A methionine on one of the target's strands lay at the heart of this site, where several hydrophobic binder side chains met. The target was a clan AA aspartic protease from the TACK group, possibly just one domain of it, and the binder was a 67-residue minibinder. All structures and binding effects described here were computed, not measured.

Target sequence: MVLKLRVKIERIDRSLFVETVGLANSGFIGVEPEILIPARLAQELKLHEVREPEAHTKITGDGREVTLMKYRNSVNVYVLTEDRVEGPILCSALVSPRARYILLNDKLLGKLKVVLLDFSSGTWCFRDELGRRERRSL

Starting binder: QDKKMTSEDFIEFMENLVEMAEERGGNSEKIRRKLEEAKRRVKKAGSAREMWEIVFELVEEIEEEAQ

That methionine, target Met69, touched binder Met5 in the N-terminal loop, Phe10 and Phe13 in helix 1, and Val55 in helix 3. Every mutation was made in the binder, on the best design so far, called the parent.

Trial 1 combined Asp2→Asn and Phe13→Tyr. Asp2 had formed salt bridges with target Lys70 and Arg72, while Phe13 sat among target Ala39, Met69, Val95, Ser96 and Pro97. Predicted binding was sharply reduced. No reliable pose emerged, so contacts offered no explanation, though a hydroxyl might have suited that largely nonpolar pocket poorly.

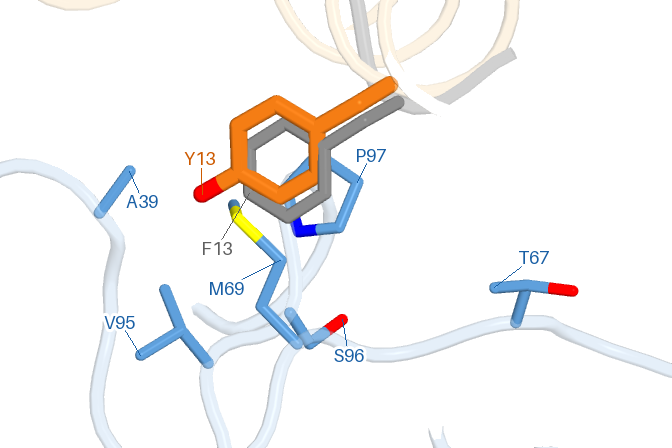
Phe13→Tyr near target Met69, Val95 and Pro97, with the old side chain gray, the new one orange and target residues blue. Dashes in these pictures mark polar contacts in a single prediction; a bond that most other predictions lack is treated as absent in the text.

Trial 2 made Met20→Phe in helix 1, where the methionine lay against target Arg98 and Arg100. This ranked better and became the parent. The ring kept both neighbors and added target Ala99, probably because a flat aromatic face packs well along arginine side chains.

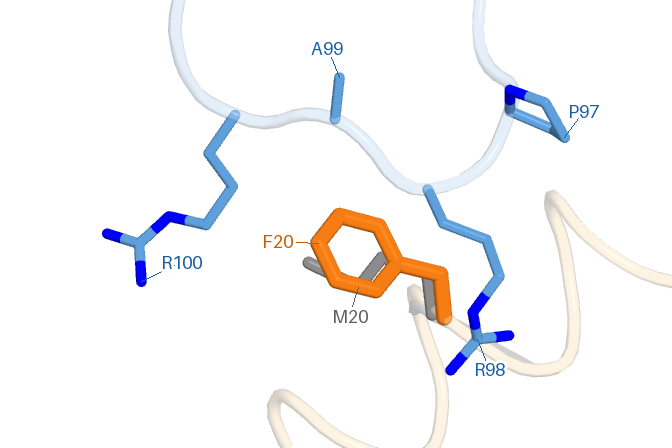
Met20→Phe beside target Arg98, Ala99 and Arg100.

Trial 3 paired Lys3→His with Trp52→His. Loop residue Lys3 had shared a backbone hydrogen bond with target Ala55, and Trp52 in helix 3 had rested on target His48 and Pro53. The pair was predicted to be advantageous, and both were carried forward. His3 added packing against Ala55, His52 kept the old contacts and hydrogen-bonded to target Tyr71, and binder Lys4 gained a salt bridge to target Glu52. Either mutation could have been responsible.

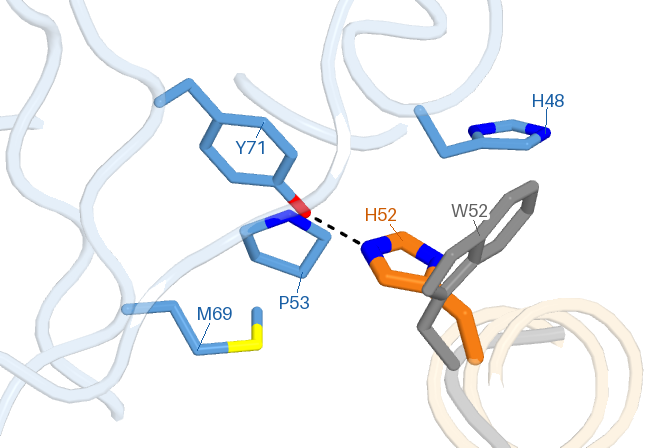
Trp52→His with target His48, Pro53 and Tyr71.

In trial 4, Phe10→Tyr and Phe20→Leu changed the rings touching target Met69 and target Arg98 and Arg100, respectively. Predicted binding was essentially unchanged, so the parent stayed. Tyr10 still reached Met69, but Leu20 lost Arg100. Binder Glu19 gave up its salt bridge to Arg98 while Glu63 gained one to target Arg40, so losses and gains may have balanced.

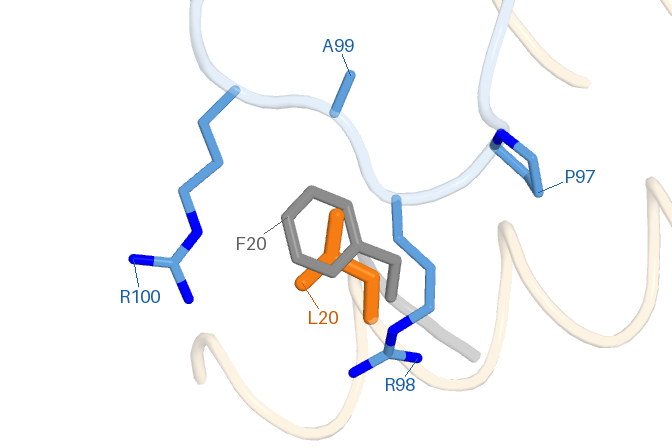
Phe20→Leu near target Arg98 and Arg100.

Trial 5 tested Met5→Arg at a loop residue nestled against target Pro53, Glu54, Ala55 and Met69. It was predicted to be severely damaging. The arginine found no lasting contact, and binder Asp2 lost both salt bridges. Methionine probably anchored the loop on a surface ill suited to a long, charged group.

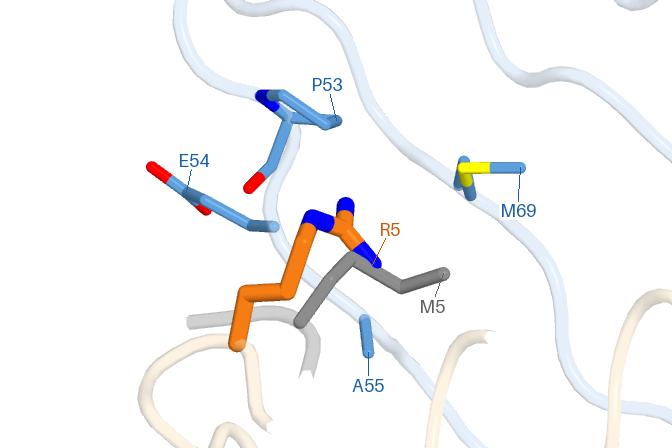
Met5→Arg among target Pro53, Glu54, Ala55 and Met69.

His3→Ile, in trial 6, replaced a residue that both packed against target Ala55 and bonded to its backbone. The design ranked worse. The backbone bond survived but the packing did not, suggesting that the histidine ring offered a fit that branched isoleucine could not match.

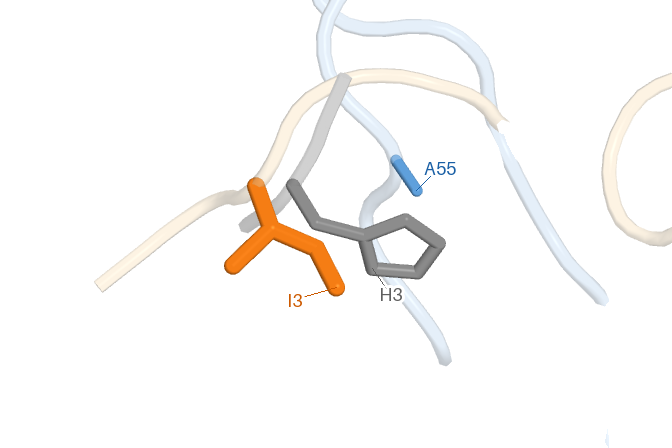
His3→Ile next to target Ala55.

Trial 7 combined Phe20→Leu, beside target Arg98 and Arg100, with Glu63→Gln, where helix 3 leaned on target Arg40. Predicted binding was reduced. Leu20 again lost Arg100, and although Gln63 still touched Arg40, binder Val59 no longer did. Since the leucine had been tolerated in trial 4, removing the negative charge near Arg40 was a plausible cause, though not an isolated one.

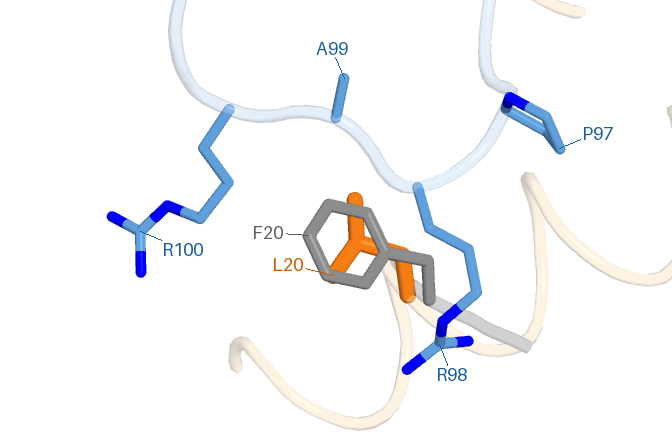
Phe20→Leu along target Pro97 to Arg100.

Trial 8 made Asn16→Gly, removing a helix 1 side chain that lay on target Pro97 and Arg98. The mutation was predicted to be tolerated, but was not kept. Glycine only grazed those residues, and the salt bridges shifted as in trial 4. The asparagine apparently contributed little that could not be offset.

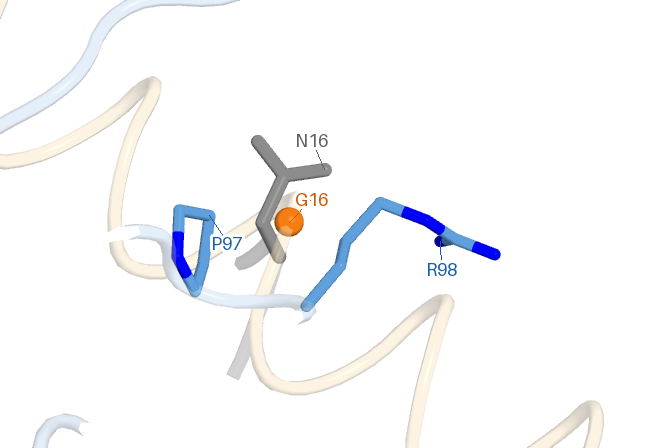
Asn16→Gly beside target Pro97 and Arg98.

In trial 9, Glu60→Trp altered a helix 3 residue that merely brushed target Arg40 and Gln43. It ranked level with the parent, which was retained. Binder Glu63 gained a salt bridge to Arg40, but the tryptophan only skimmed Gln43, probably sitting too far out to bury its ring.

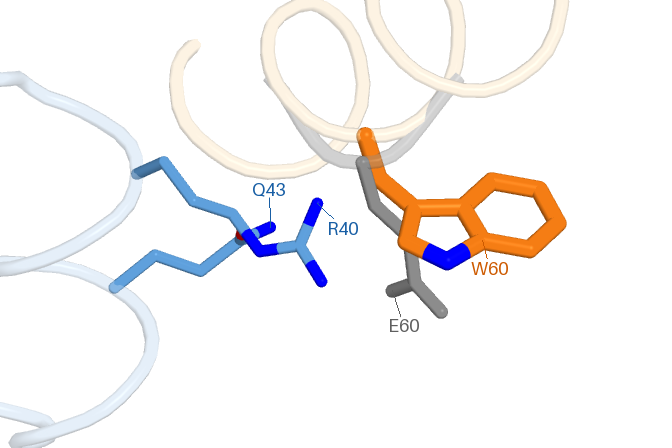
Glu60→Trp near target Arg40 and Gln43.

Trial 10 joined Lys4→Tyr to Phe10→Ala. Lys4 had paired with target Glu52, and Phe10 had covered target Met69. Together they were predicted to destabilize the complex greatly. Neither replacement held a contact, and binder Met5 slipped off target Pro53 and Glu54. The missing salt bridge, a gap over Met69, or both could have loosened the loop.

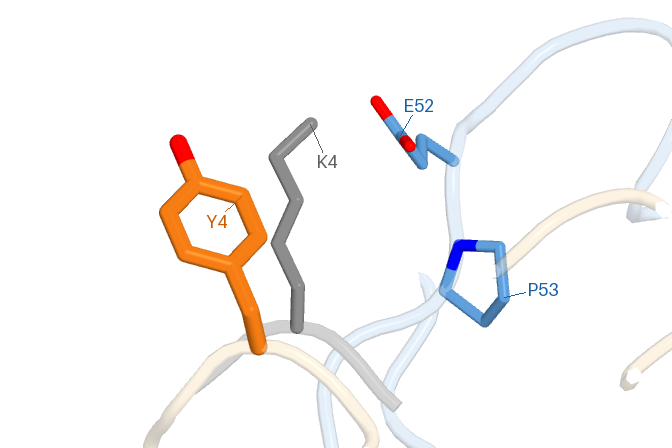
Lys4→Tyr by target Glu52 and Pro53.

Trial 11 introduced Phe13→Asn in the pocket around target Val95 and Pro97, plus Glu23→Gln at a salt bridge to target Arg98. This ranked far worse. Asn13 retained only target Met69, and Gln23 hardly reached Arg98. A small polar amide probably left the pocket underfilled, although the lost charge may also have mattered.

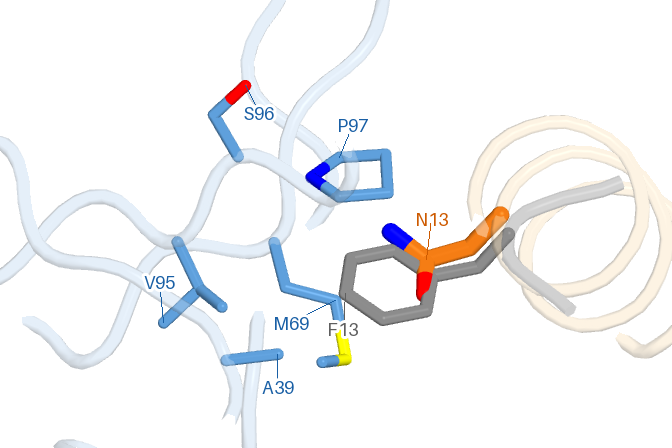
Phe13→Asn among target Ala39, Met69, Val95 and Pro97.

With Glu60→His, trial 12 returned to the position at the fringe of target Arg40 and Gln43. Predicted binding was unchanged, as was the parent. Like tryptophan, histidine made only glancing contact with Gln43, consistent with a peripheral position.

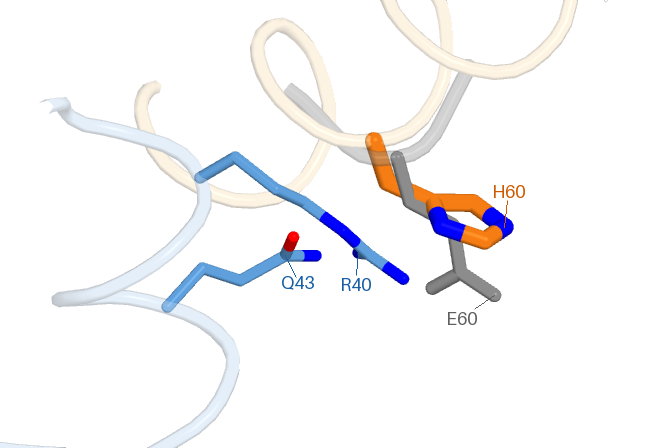
Glu60→His near target Arg40 and Gln43.

Trial 13 combined Phe13→Leu, in the pocket between target Met69 and Pro97, with Phe20→Lys, against target Arg98 and Arg100. The pair was predicted to be highly damaging. The binder could not be placed with confidence, leaving only chemical guesses: leucine might have filled the pocket poorly, and lysine might have been repelled by the arginines.

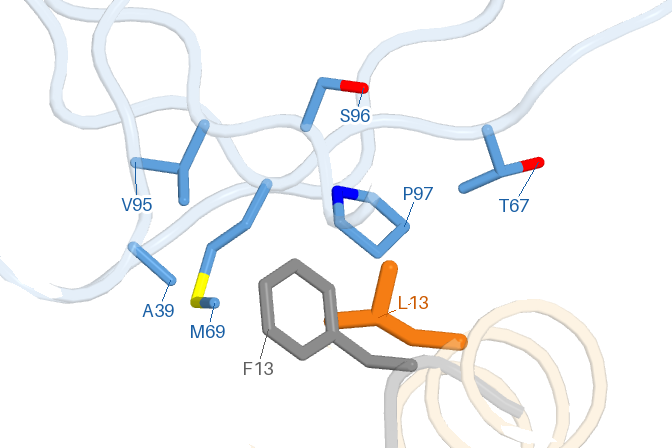
Phe13→Leu with target Met69, Val95 and Pro97.

Trial 14 changed the same two rings, one in the pocket and one on the target arginines, through Phe13→Tyr and Phe20→Leu. Predicted binding fell steeply. Tyr13 lost target Ala39, Leu20 lost target Arg100, and helix 3 shed contacts with target His48 and Arg40. Tyr13 was the likelier culprit, since both designs carrying it fared very badly, whereas Leu20 had once been tolerated.

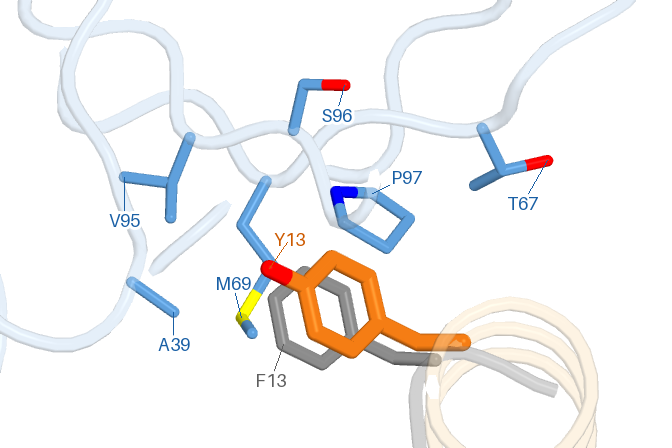
Phe13→Tyr with target Ala39, Met69 and Pro97.

Trial 15 tested Asp2→Asn alone. Besides bridging to target Lys70 and Arg72, the aspartate had hydrogen-bonded to target His56 and sat near the like charge of target Glu54. The design ranked about the same and was not adopted. Asn2 lost the bridges but hydrogen-bonded to Glu54 and His56, perhaps trading attraction for relief from repulsion. This also pointed toward Tyr13 as the trouble in trial 1.

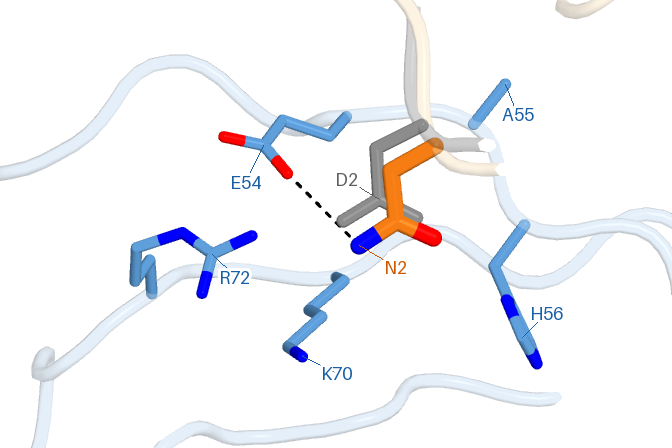
Asp2→Asn among target Glu54, His56, Lys70 and Arg72.

Asp2→Thr, in trial 16, probed the same mixed patch of target Glu54, His56, Lys70 and Arg72. It was predicted to be tolerated, without displacing the parent. Threonine hydrogen-bonded to Glu54 and Arg72 and lay against His56, so neutral polar contacts seemed able to stand in for salt bridges here.

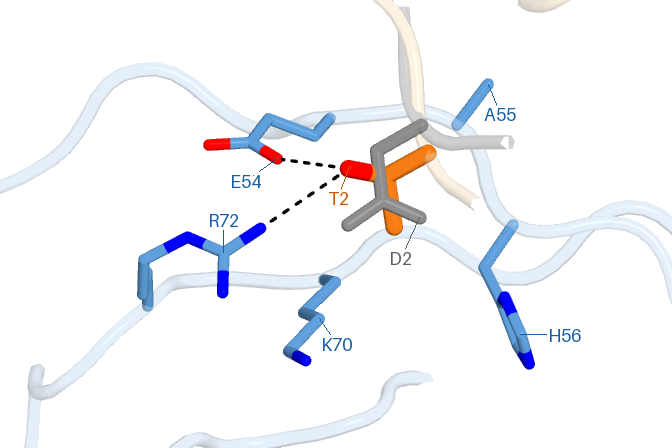
Asp2→Thr with target Glu54, His56 and Arg72.

Trial 17 paired Asp9→Asn, which lay on target Ala55, with Phe56→Trp, where helix 3 met target Ala42, Gln43 and His48. The ranking hardly moved, and neither was kept. Asn9 held Ala55, while Trp56 added target Met69 and hydrogen bonds to Gln43 and His48. Binder Lys4 lost its salt bridge, which may have cancelled those gains.

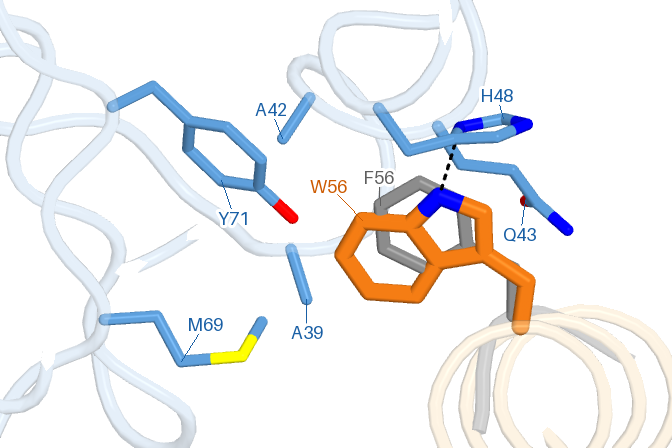
Phe56→Trp among target Ala42, Gln43, His48 and Met69.

Trial 18 made Asn27→Asp at a loop position with no persistent target contact. Predicted binding stayed about the same, and the parent stood. The aspartate found no partner either, presumably being too distant for its charge to matter.

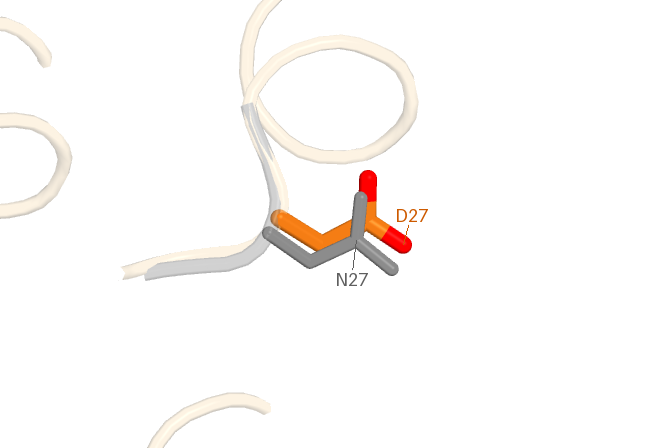
Asn27→Asp, with no target residue close enough to draw.

Trial 19 combined Glu12→Asn and Glu63→Asp. In the parent, Glu12 in helix 1 had no stable partner, and Glu63 rested on target Arg40. Predicted binding was improved, and both were kept. Asn12 hydrogen-bonded to the backbone of target Glu65 and Thr67 and to the Thr67 side chain, while binder Met5 and Asp9 gained packing on Thr67 and binder Asn16 on target Val66. Asp63 formed a salt bridge with Arg40. An amide can both donate and accept hydrogen bonds, which probably suited the strand, but the two mutations were never separated.

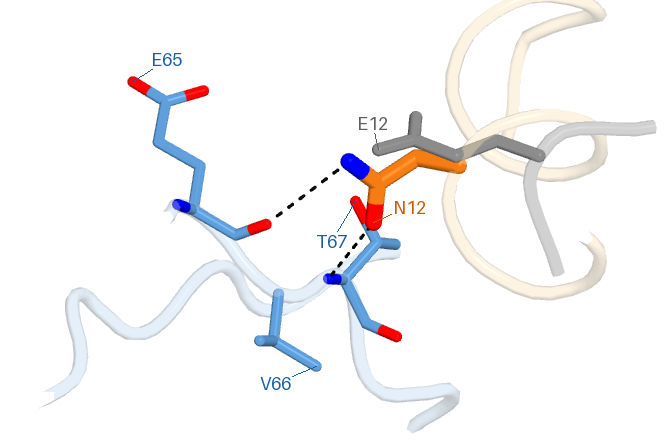
Glu12→Asn along target Glu65, Val66 and Thr67.

That design was the best overall. It carried Lys3→His, Glu12→Asn, Met20→Phe, Trp52→His and Glu63→Asp, ranked far better than the start, and had a confidently predicted interface.

Final binder: QDHKMTSEDFINFMENLVEFAEERGGNSEKIRRKLEEAKRRVKKAGSAREMHEIVFELVEEIDEEAQ

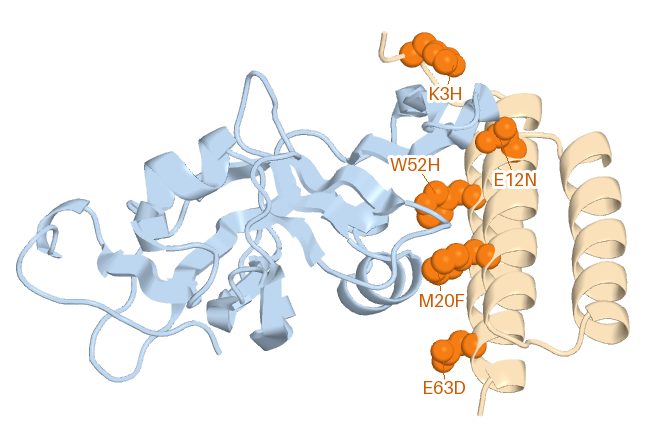
The final complex, with the target pale blue, the binder pale orange and side chains differing from the start as orange spheres.

Overall, the predictions favored a hydrophobic core around target Met69, built from binder Met5, Phe10 and Phe13 and backed by Val55 and Phe56. They also favored an aromatic ring at binder position 20 against target Arg98 and Arg100, and histidine over isoleucine at position 3. Paired mutations lent more tentative support to an amide at 12 for the target's strand backbone, histidine at 52 for target Tyr71, and an acid at 63 for target Arg40. Binder position 2 accepted small polar residues, and the changes tried at 16, 27 and 60 made little difference.

The clearest thing to avoid was arginine in place of Met5. Every design that replaced Phe13 also ranked far worse, as did the one that removed Lys4 and Phe10 together, although all of those carried two mutations. The predictions thus favored leaving the nonpolar core intact and matching the target's arginines and hydrogen-bonding groups around its rim.